Changing a nanobody against a DUF1643 protein

The target is a DUF1643 domain-containing protein from Bacillales: MFDSSSELDCKYRYLLKCDWDISLPKVTFVMLNPSVADTNICDPTLSRCINYAKKWGYGGINAVNLFAYISTDPKQLKKKTDPVGKLNDKYIIEAVEDSKLVVFAWGTEYGKLNNRNRKVVALLKTYKPHCLKKTKDGDPSHPLYLSKDLTPISY

The starting nanobody, numbered sequentially along its chain: QVQLVESGGGVVQAGGSLRLSCAASGSIPDLDVVAWYRQAPGNVRRLVAAIITEYNYTNYEDSVRGRFTISRDNAENTVSLQMNSLKPEDTAIYYCNVVYVDDESGEISDSWGQGTQVTVSS

Folding the sequences together gives this model.
């Protein structure tokens, strides 16, 4: 059983929290953008993140995103005037302050939109971000379809 | 290119205070993060304090929280670290660091000062 909560605004989801042991530290995952399915704790991506965090000995996760705009199709991010959301950086920063590990996991290609990936890397550099795996182009791999036994590596 | 010069280091007895200053010069872009790091002998360089400039959000290493204060003066392009209640374990070389996204290349860049020694005697 999980205690979970989310921070929503009409078109945006800035933060989703899942806690199972409040006595243990948390992991923040920084992904690409929320999908409609991400409001359900049975979401395969979220489930994979929770399982990694449990295996690493953590008691909860904070799920945040490069872009807070809710869409199942990342191509839609290119069509939005503000796919990031005005509150998103604040929620990202507060989430990483609430955690002892930061894992980038936004996948290939779309993180580069409007240099958003670079902005977030710069903002979070002092928190020593990690990832599960780097792609050939240097993007932090999305958590689905990776080995269940990965440990975080320096990003 | 940003040039950083630290000052204010020295020798102080435990319980004392020092104020470090970092002056930025050259072509100074909009900085995303300004920070102080330290490196004790035989150890890796570790974060002490940082400001995320857009939101004025500060972050401190646990061992210095409540004793050290980071601040910046945009008009003077300086970053300061006020260090109070100093302990022998604070002895290290202290480095100023800035991080930004280069407007022309879009790449993440950072700059470091050469460091200033802080020695806390018991």
């Amino acid at each position: 059983m999980f205690d979970s909560s989310s921070e929503l605004d009409c078109k945006y989801r800035y933060l989703l929290k899942c806690d199972w042991d409040i006595s243990l530290p948390k992991v923040t995952f920084v992904m690409l953008n929320p999908s409609v399915a991400d409001t359900n704790i049975c979401d395969p991506t979220l489930s994979r993140c929770i399982n990694y965090a449990k295996k690493w000995g953590y008691g909860g996760i904070n799920a945040v995103n490069l872009f807070a705009y809710i869409s199942t199709d990342p191509k839609q991010l290119k069509k939005k005037t503000d796919p990031v959301g005005k509150l998103n950086d604040k929620y990202i920063i507060e989430a990483v302050e609430d955690s002892k590990l930061v894992v980038f996991a936004w996948g290939t290609e779309y993180g580069k939109l409007n240099n958003r990936n670079r902005k977030v890397v710069a903002l979070l550099k002092t928190y020593k971000p990690h990832c599960l795996k780097k792609t050939k182009d240097g993007d932090p791999s999305h958590p689905l379809y990776l080995s269940k036994d990965l440990t975080p590596i320096s990003y | 290119q940003v040039q950083l010069v630290e000052s204010g280091g020295g020798v102080v007895q435990a319980g004392g205070s020092l104020r470090l200053s970092c002056a930025a010069s050259g072509s100074i872009p909009d900085l995303d993060v300004v920070a102080w790091y330290r490196q004790a002998p035989g150890n890796v360089r570790r974060l002490v304090a940082a400001i995320i400039t857009e939101y004025n959000y500060t972050n401190y290493e646990d061992s210095v929280r409540g004793r050290f204060t980071i601040s910046r003066d945009n008009a003077e392009n300086t970053v300061s670290l006020q260090m109070n209640s100093l302990k022998p374990e604070d002895t290290a070389i202290y480095y100023c660091n800035v991080v930004y996204v280069d407007d022309e290349s879009g790449e993440i860049s950072d700059s470091w000062g050469q460091g200033t020694q802080v020695t806390v005697s018991s």

All structures and shifts in binding described here are computed predictions, and none has been checked by measurement.

1. What does D32E do to the starting design, our first parent? The binder's D32, in CDR1, forms a salt bridge with target K119. Predicted affinity decreases, and the change is dropped. E32 keeps the bridge and adds contact with target K119 and A122, so the contacts do not explain the loss; the longer side chain may fit less comfortably.

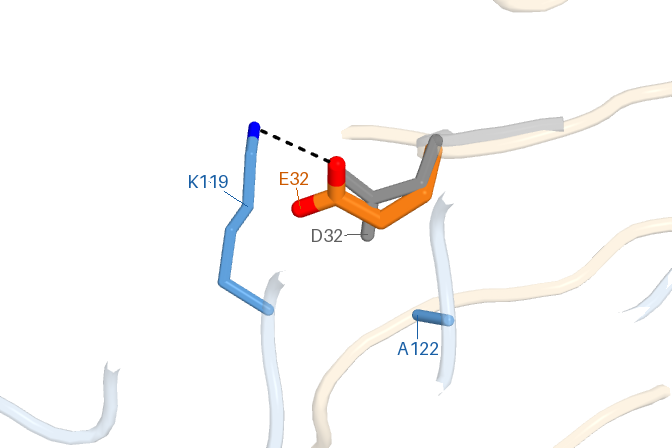
D32E beside target K119 and A122, with the old side chain gray, the new one orange and target residues blue. The close-ups each come from a single predicted structure, whose polar contacts are dashed; the text counts only contacts that most of the models share.

2. How does Y57L+N59R+G106Y fare? In CDR2, Y57 lies against target I93 and E97, and N59 against target Y127; in CDR3, the backbone of G106 hydrogen-bonds to target R118. The set is predicted to be harmful, so the parent stays. R59 adds hydrogen bonds to target T126, and Y106 keeps the backbone bond while reaching target N115. L57 loses E97, a possible cost that this round cannot isolate.

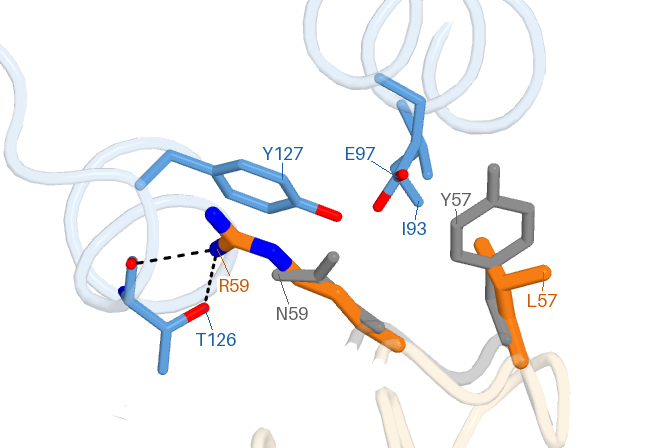
N59R and Y57L with target I93, E97, T126 and Y127.

3. What follows from I108D? This CDR3 isoleucine rests against target R118 and V121. Predicted affinity falls, and I108 is kept. D108 makes a salt bridge with R118 but leaves V121. Although some contacts appear elsewhere, an exposed ion pair probably cannot replace the lost hydrophobic packing.

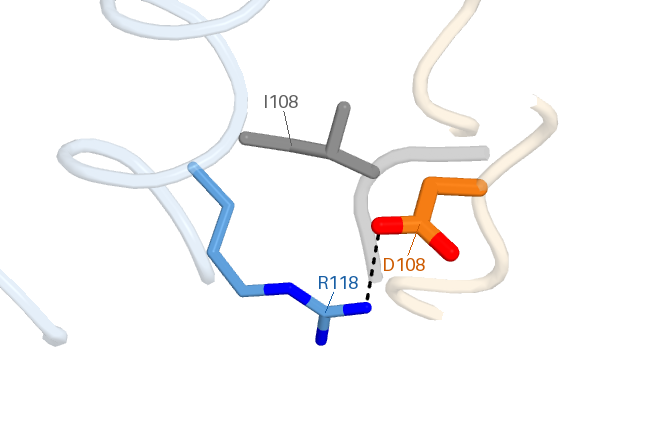
I108D near target R118, with the old binder laid onto the new pose.

4. What about D32K+Y55H+Y57G? D32 pairs with target K119, Y55 in CDR2 hydrogen-bonds to target D89 and lies against it and I93, and Y57 touches I93 and E97. Predicted affinity decreases sharply, and the set is discarded. No reliable pose emerges. Placing lysine opposite lysine and removing both tyrosines are plausible causes, but their effects cannot be separated.

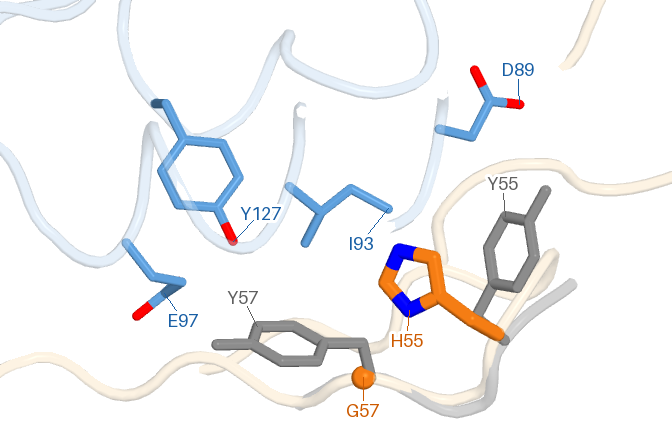
Y55H and Y57G laid onto the parent's pose, with target D89, I93, E97 and Y127.

5. Where does D32F+V101E+G106D lead? D32 holds the bridge to target K119, V101 in CDR3 grazes target R118, K119 and A122, and G106 bonds to R118 through its backbone. The combination is predicted to be very harmful and is set aside. The binder cannot be placed with confidence. Phenylalanine cannot make the salt bridge, though either new acid could also be responsible.

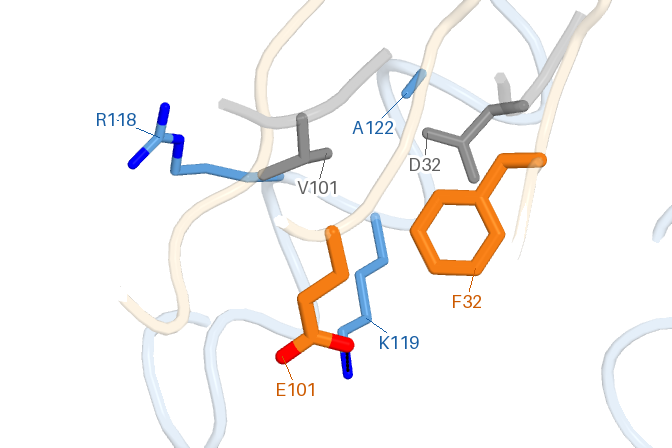
D32F and V101E with target R118, K119 and A122.

6. What is the effect of V33M+E54D+Y55N? V33 in CDR1 contacts target L123, E54 in CDR2 pairs with target K119 while sitting near the like-charged D89, and Y55 covers D89 and I93. Predicted affinity drops steeply, leaving the parent in place. The pose becomes uncertain. Losing the Y55 ring or crowding position 33 might matter, but neither is tested alone.

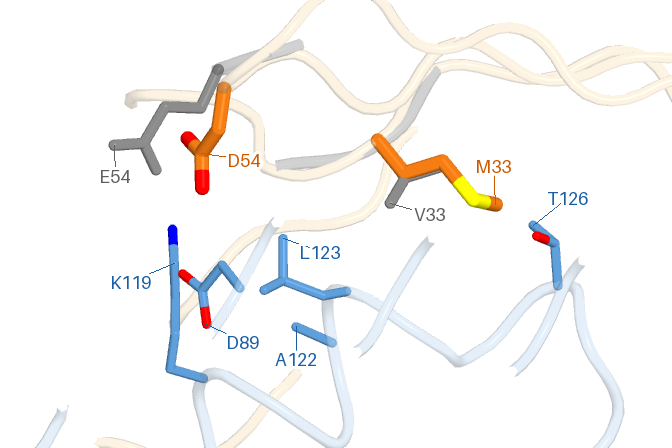
V33M and E54D laid onto the parent's pose, with target D89, K119, A122, L123 and T126.

7. What does G106D do by itself? The glycine's link to the target is its backbone hydrogen bond with R118. This change is predicted to be very harmful, so G106 remains. With no dependable pose, the reason is a guess: aspartate may distort an already acidic loop. Bulk alone seems insufficient, since tyrosine kept the bond in round 2. This change could account for round 5.

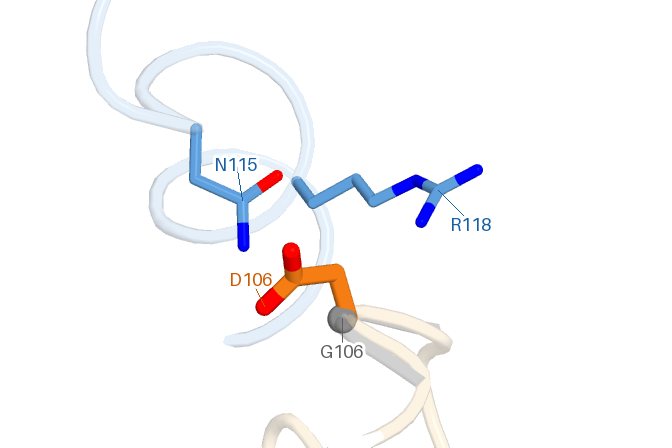
G106D with target N115 and R118.

8. How does P29E+L31F+S105T turn out? P29 and L31 in CDR1 make no lasting contact with the target, and S105 in CDR3 only brushes target R118. The set is predicted to be helpful and becomes the parent. E29 and F31 stay off the target and T105 still only brushes R118, so contacts offer no explanation. Loop shape may be involved, but no single change can take the credit.

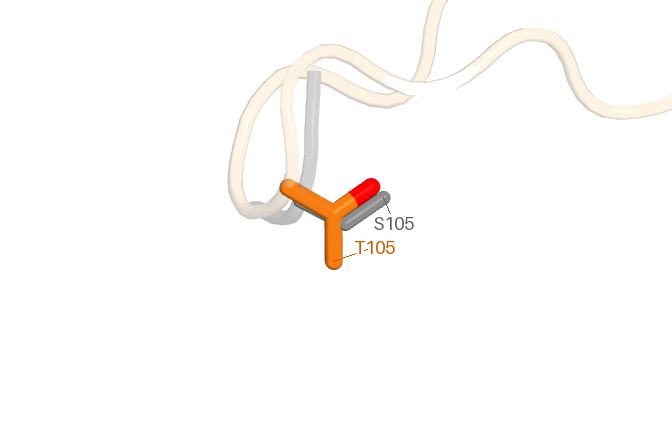
S105T, with no target residue close enough to be drawn.

9. What happens with E54R+V99L+G106V? E54 sits between target D89 and K119, V99 in CDR3 meets target A122 and K125, and G106 bonds to target R118. Predicted affinity decreases greatly, and none of these is retained. No trustworthy pose is found. Round 7 makes position 106 a suspect, although the other changes may contribute.

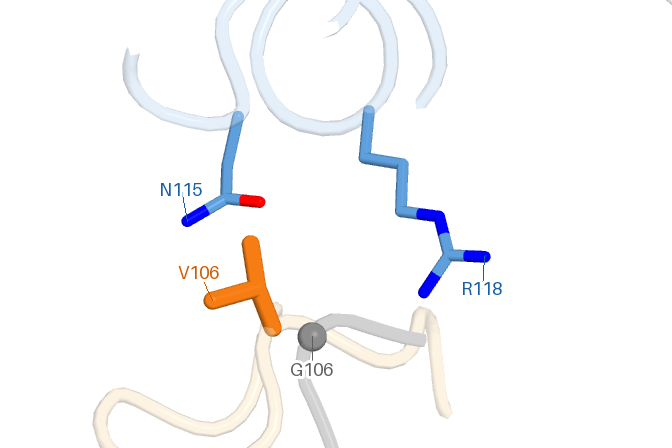
G106V with target N115 and R118.

10. What comes of Y57R? In this parent, Y57 leans on target I93. Predicted affinity increases greatly, and the variant is the new parent. R57 keeps that contact and forms salt bridges with target E94 and E97. Arginine probably suits this helix because its long stem can lie over the isoleucine while its positive tip reaches the glutamates.

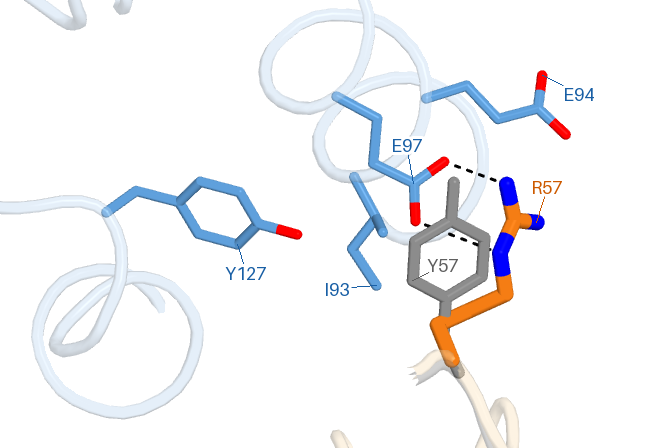
Y57R with target I93, E94, E97 and Y127.

11. What does D32E do in this background? D32 both touches target K119 and pairs with its charge. The change is again predicted to be harmful and is not kept. E32 retains the bridge and reaches target A122, and binder I52 and N59 gain contacts. The repeated result suggests that aspartate's shorter reach fits better, whatever the added contacts promise.

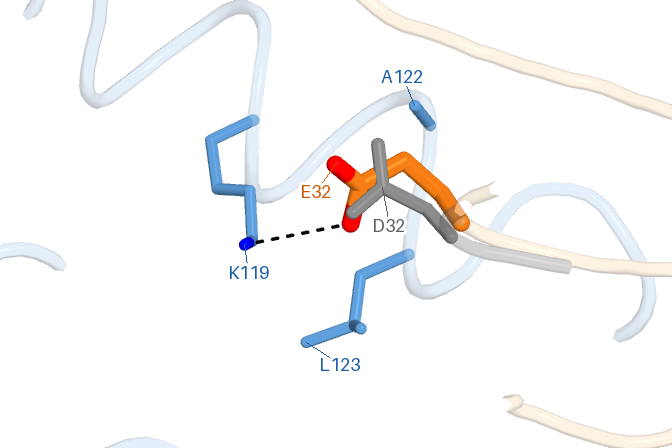
D32E with target K119, A122 and L123.

12. How does T53V play out? T53 in CDR2 has no persistent contact with the target. Predicted affinity rises, and V53 is carried forward. It makes no steady contact either, so the interface does not explain the gain. Swapping a hydroxyl for a methyl may help settle the loop that presents binder Y55 and R57.

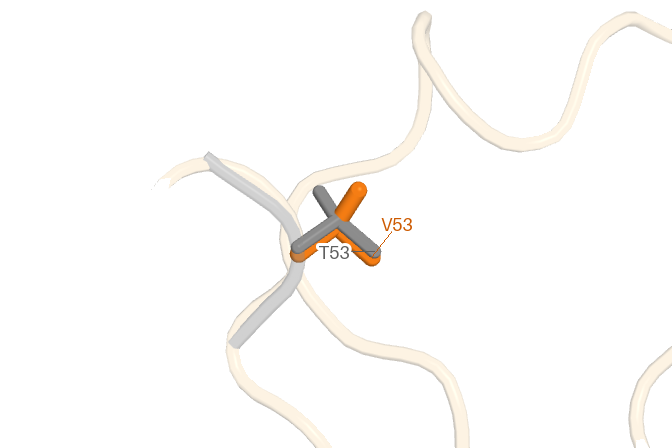
T53V, with no target residue near enough to be shown.

13. What about V101L? V101 now rests against target R118. The change is predicted to be harmless but brings no clear gain, so the parent stands. L101 contacts target K119 instead, apparently trading the stem of one basic side chain for another of similar value.

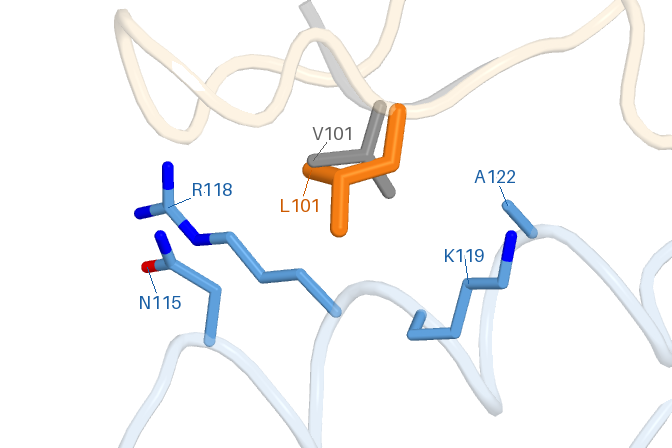
V101L with target N115, R118, K119 and A122.

14. What does reversing a charge with E54K do? In this parent, E54 lies near the acidic target D89 and no longer bridges to K119. Predicted affinity is about the same, and E54 stays. K54 finds no steady partner, while binder N59 gains a hydrogen bond to the backbone of target T126. The nearness of the acids probably costs little.

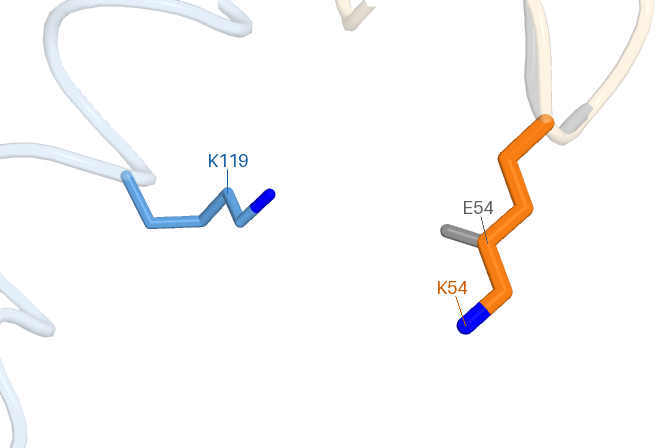
E54K with target K119.

15. What results from V33L+A50Y+R57Y? V33 touches target L123, A50 in CDR2 touches target T126, and R57 spans target I93, E94 and E97. Together they are predicted to be harmful, and the parent is unchanged. L33 shifts to target K125 and T126, Y50 hydrogen-bonds to target Y127, and binder N59 and V99 lose contacts. Y57 hydrogen-bonds to E97, but the salt bridges are gone, which round 10 suggests is costly.

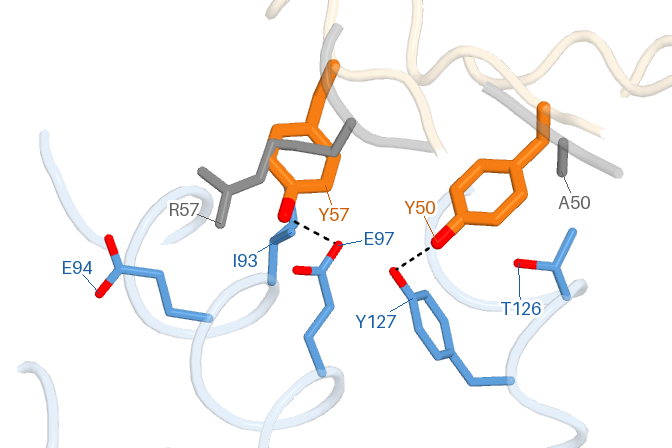
R57Y and A50Y with target I93, E94, E97, T126 and Y127.

16. How does Y55F+N59Y+G106S fare? Y55 hydrogen-bonds to target D89 and covers I93, N59 meets target Y127, and G106 bonds to target R118. Predicted affinity falls a long way, and the set is rejected. The binding mode is left unresolved. Removing the Y55 hydroxyl and replacing G106 are both plausible causes, and N59Y cannot be excluded.

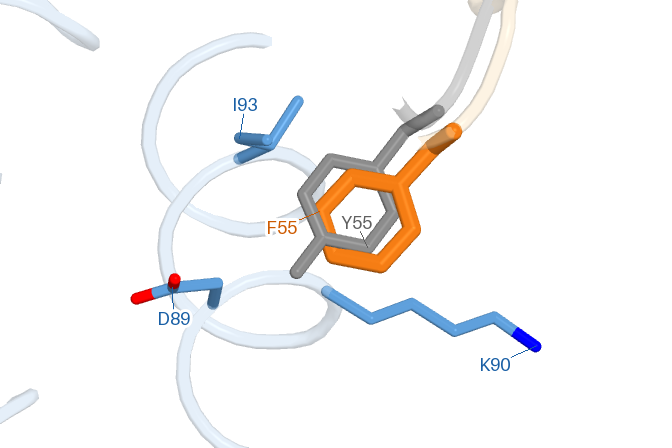
Y55F with target D89, K90 and I93.

The best design carries P29E+L31F+T53V+Y57R+S105T, with a confidently modelled interface and predicted affinity far above the start: QVQLVESGGGVVQAGGSLRLSCAASGSIEDFDVVAWYRQAPGNVRRLVAAIIVEYNRTNYEDSVRGRFTISRDNAENTVSLQMNSLKPEDTAIYYCNVVYVDDETGEISDSWGQGTQVTVSS

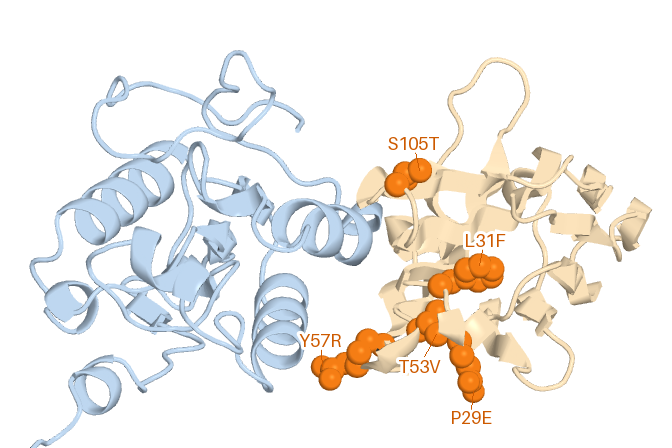
The whole final complex, with the target pale blue, the binder pale orange and side chains that differ from the start as orange spheres.

The predictions favor a binder that matches the charges on two target helices and covers the hydrophobic residues between them. On the acidic helix, they favor arginine at binder position 57, lying over target I93 and pairing with E94 and E97. Binder I52 and Y55 also cover I93, and Y55 hydrogen-bonds to target D89, though it is never changed alone.

On the basic helix, the modelled interface pairs binder D32, E107 and D110 with target K119, R118 and K125 respectively. Aspartate is preferred to glutamate at 32, and hydrophobic I108 against target V121 is preferred to an acid. Binder V33, L47, A50 and V99 supply nonpolar contact along target A122, L123 and T126, with N59 against Y127. Glycine is the safest choice at 106, where the backbone bonds to R118.

The predictions leave room for lysine at 54 and leucine at 101, and favor the changes at 53 and, as a group, 29, 31 and 105, which make little or no target contact. They argue against aspartate at 106 or 108, against giving up R57, and against assuming that more contacts mean a better design.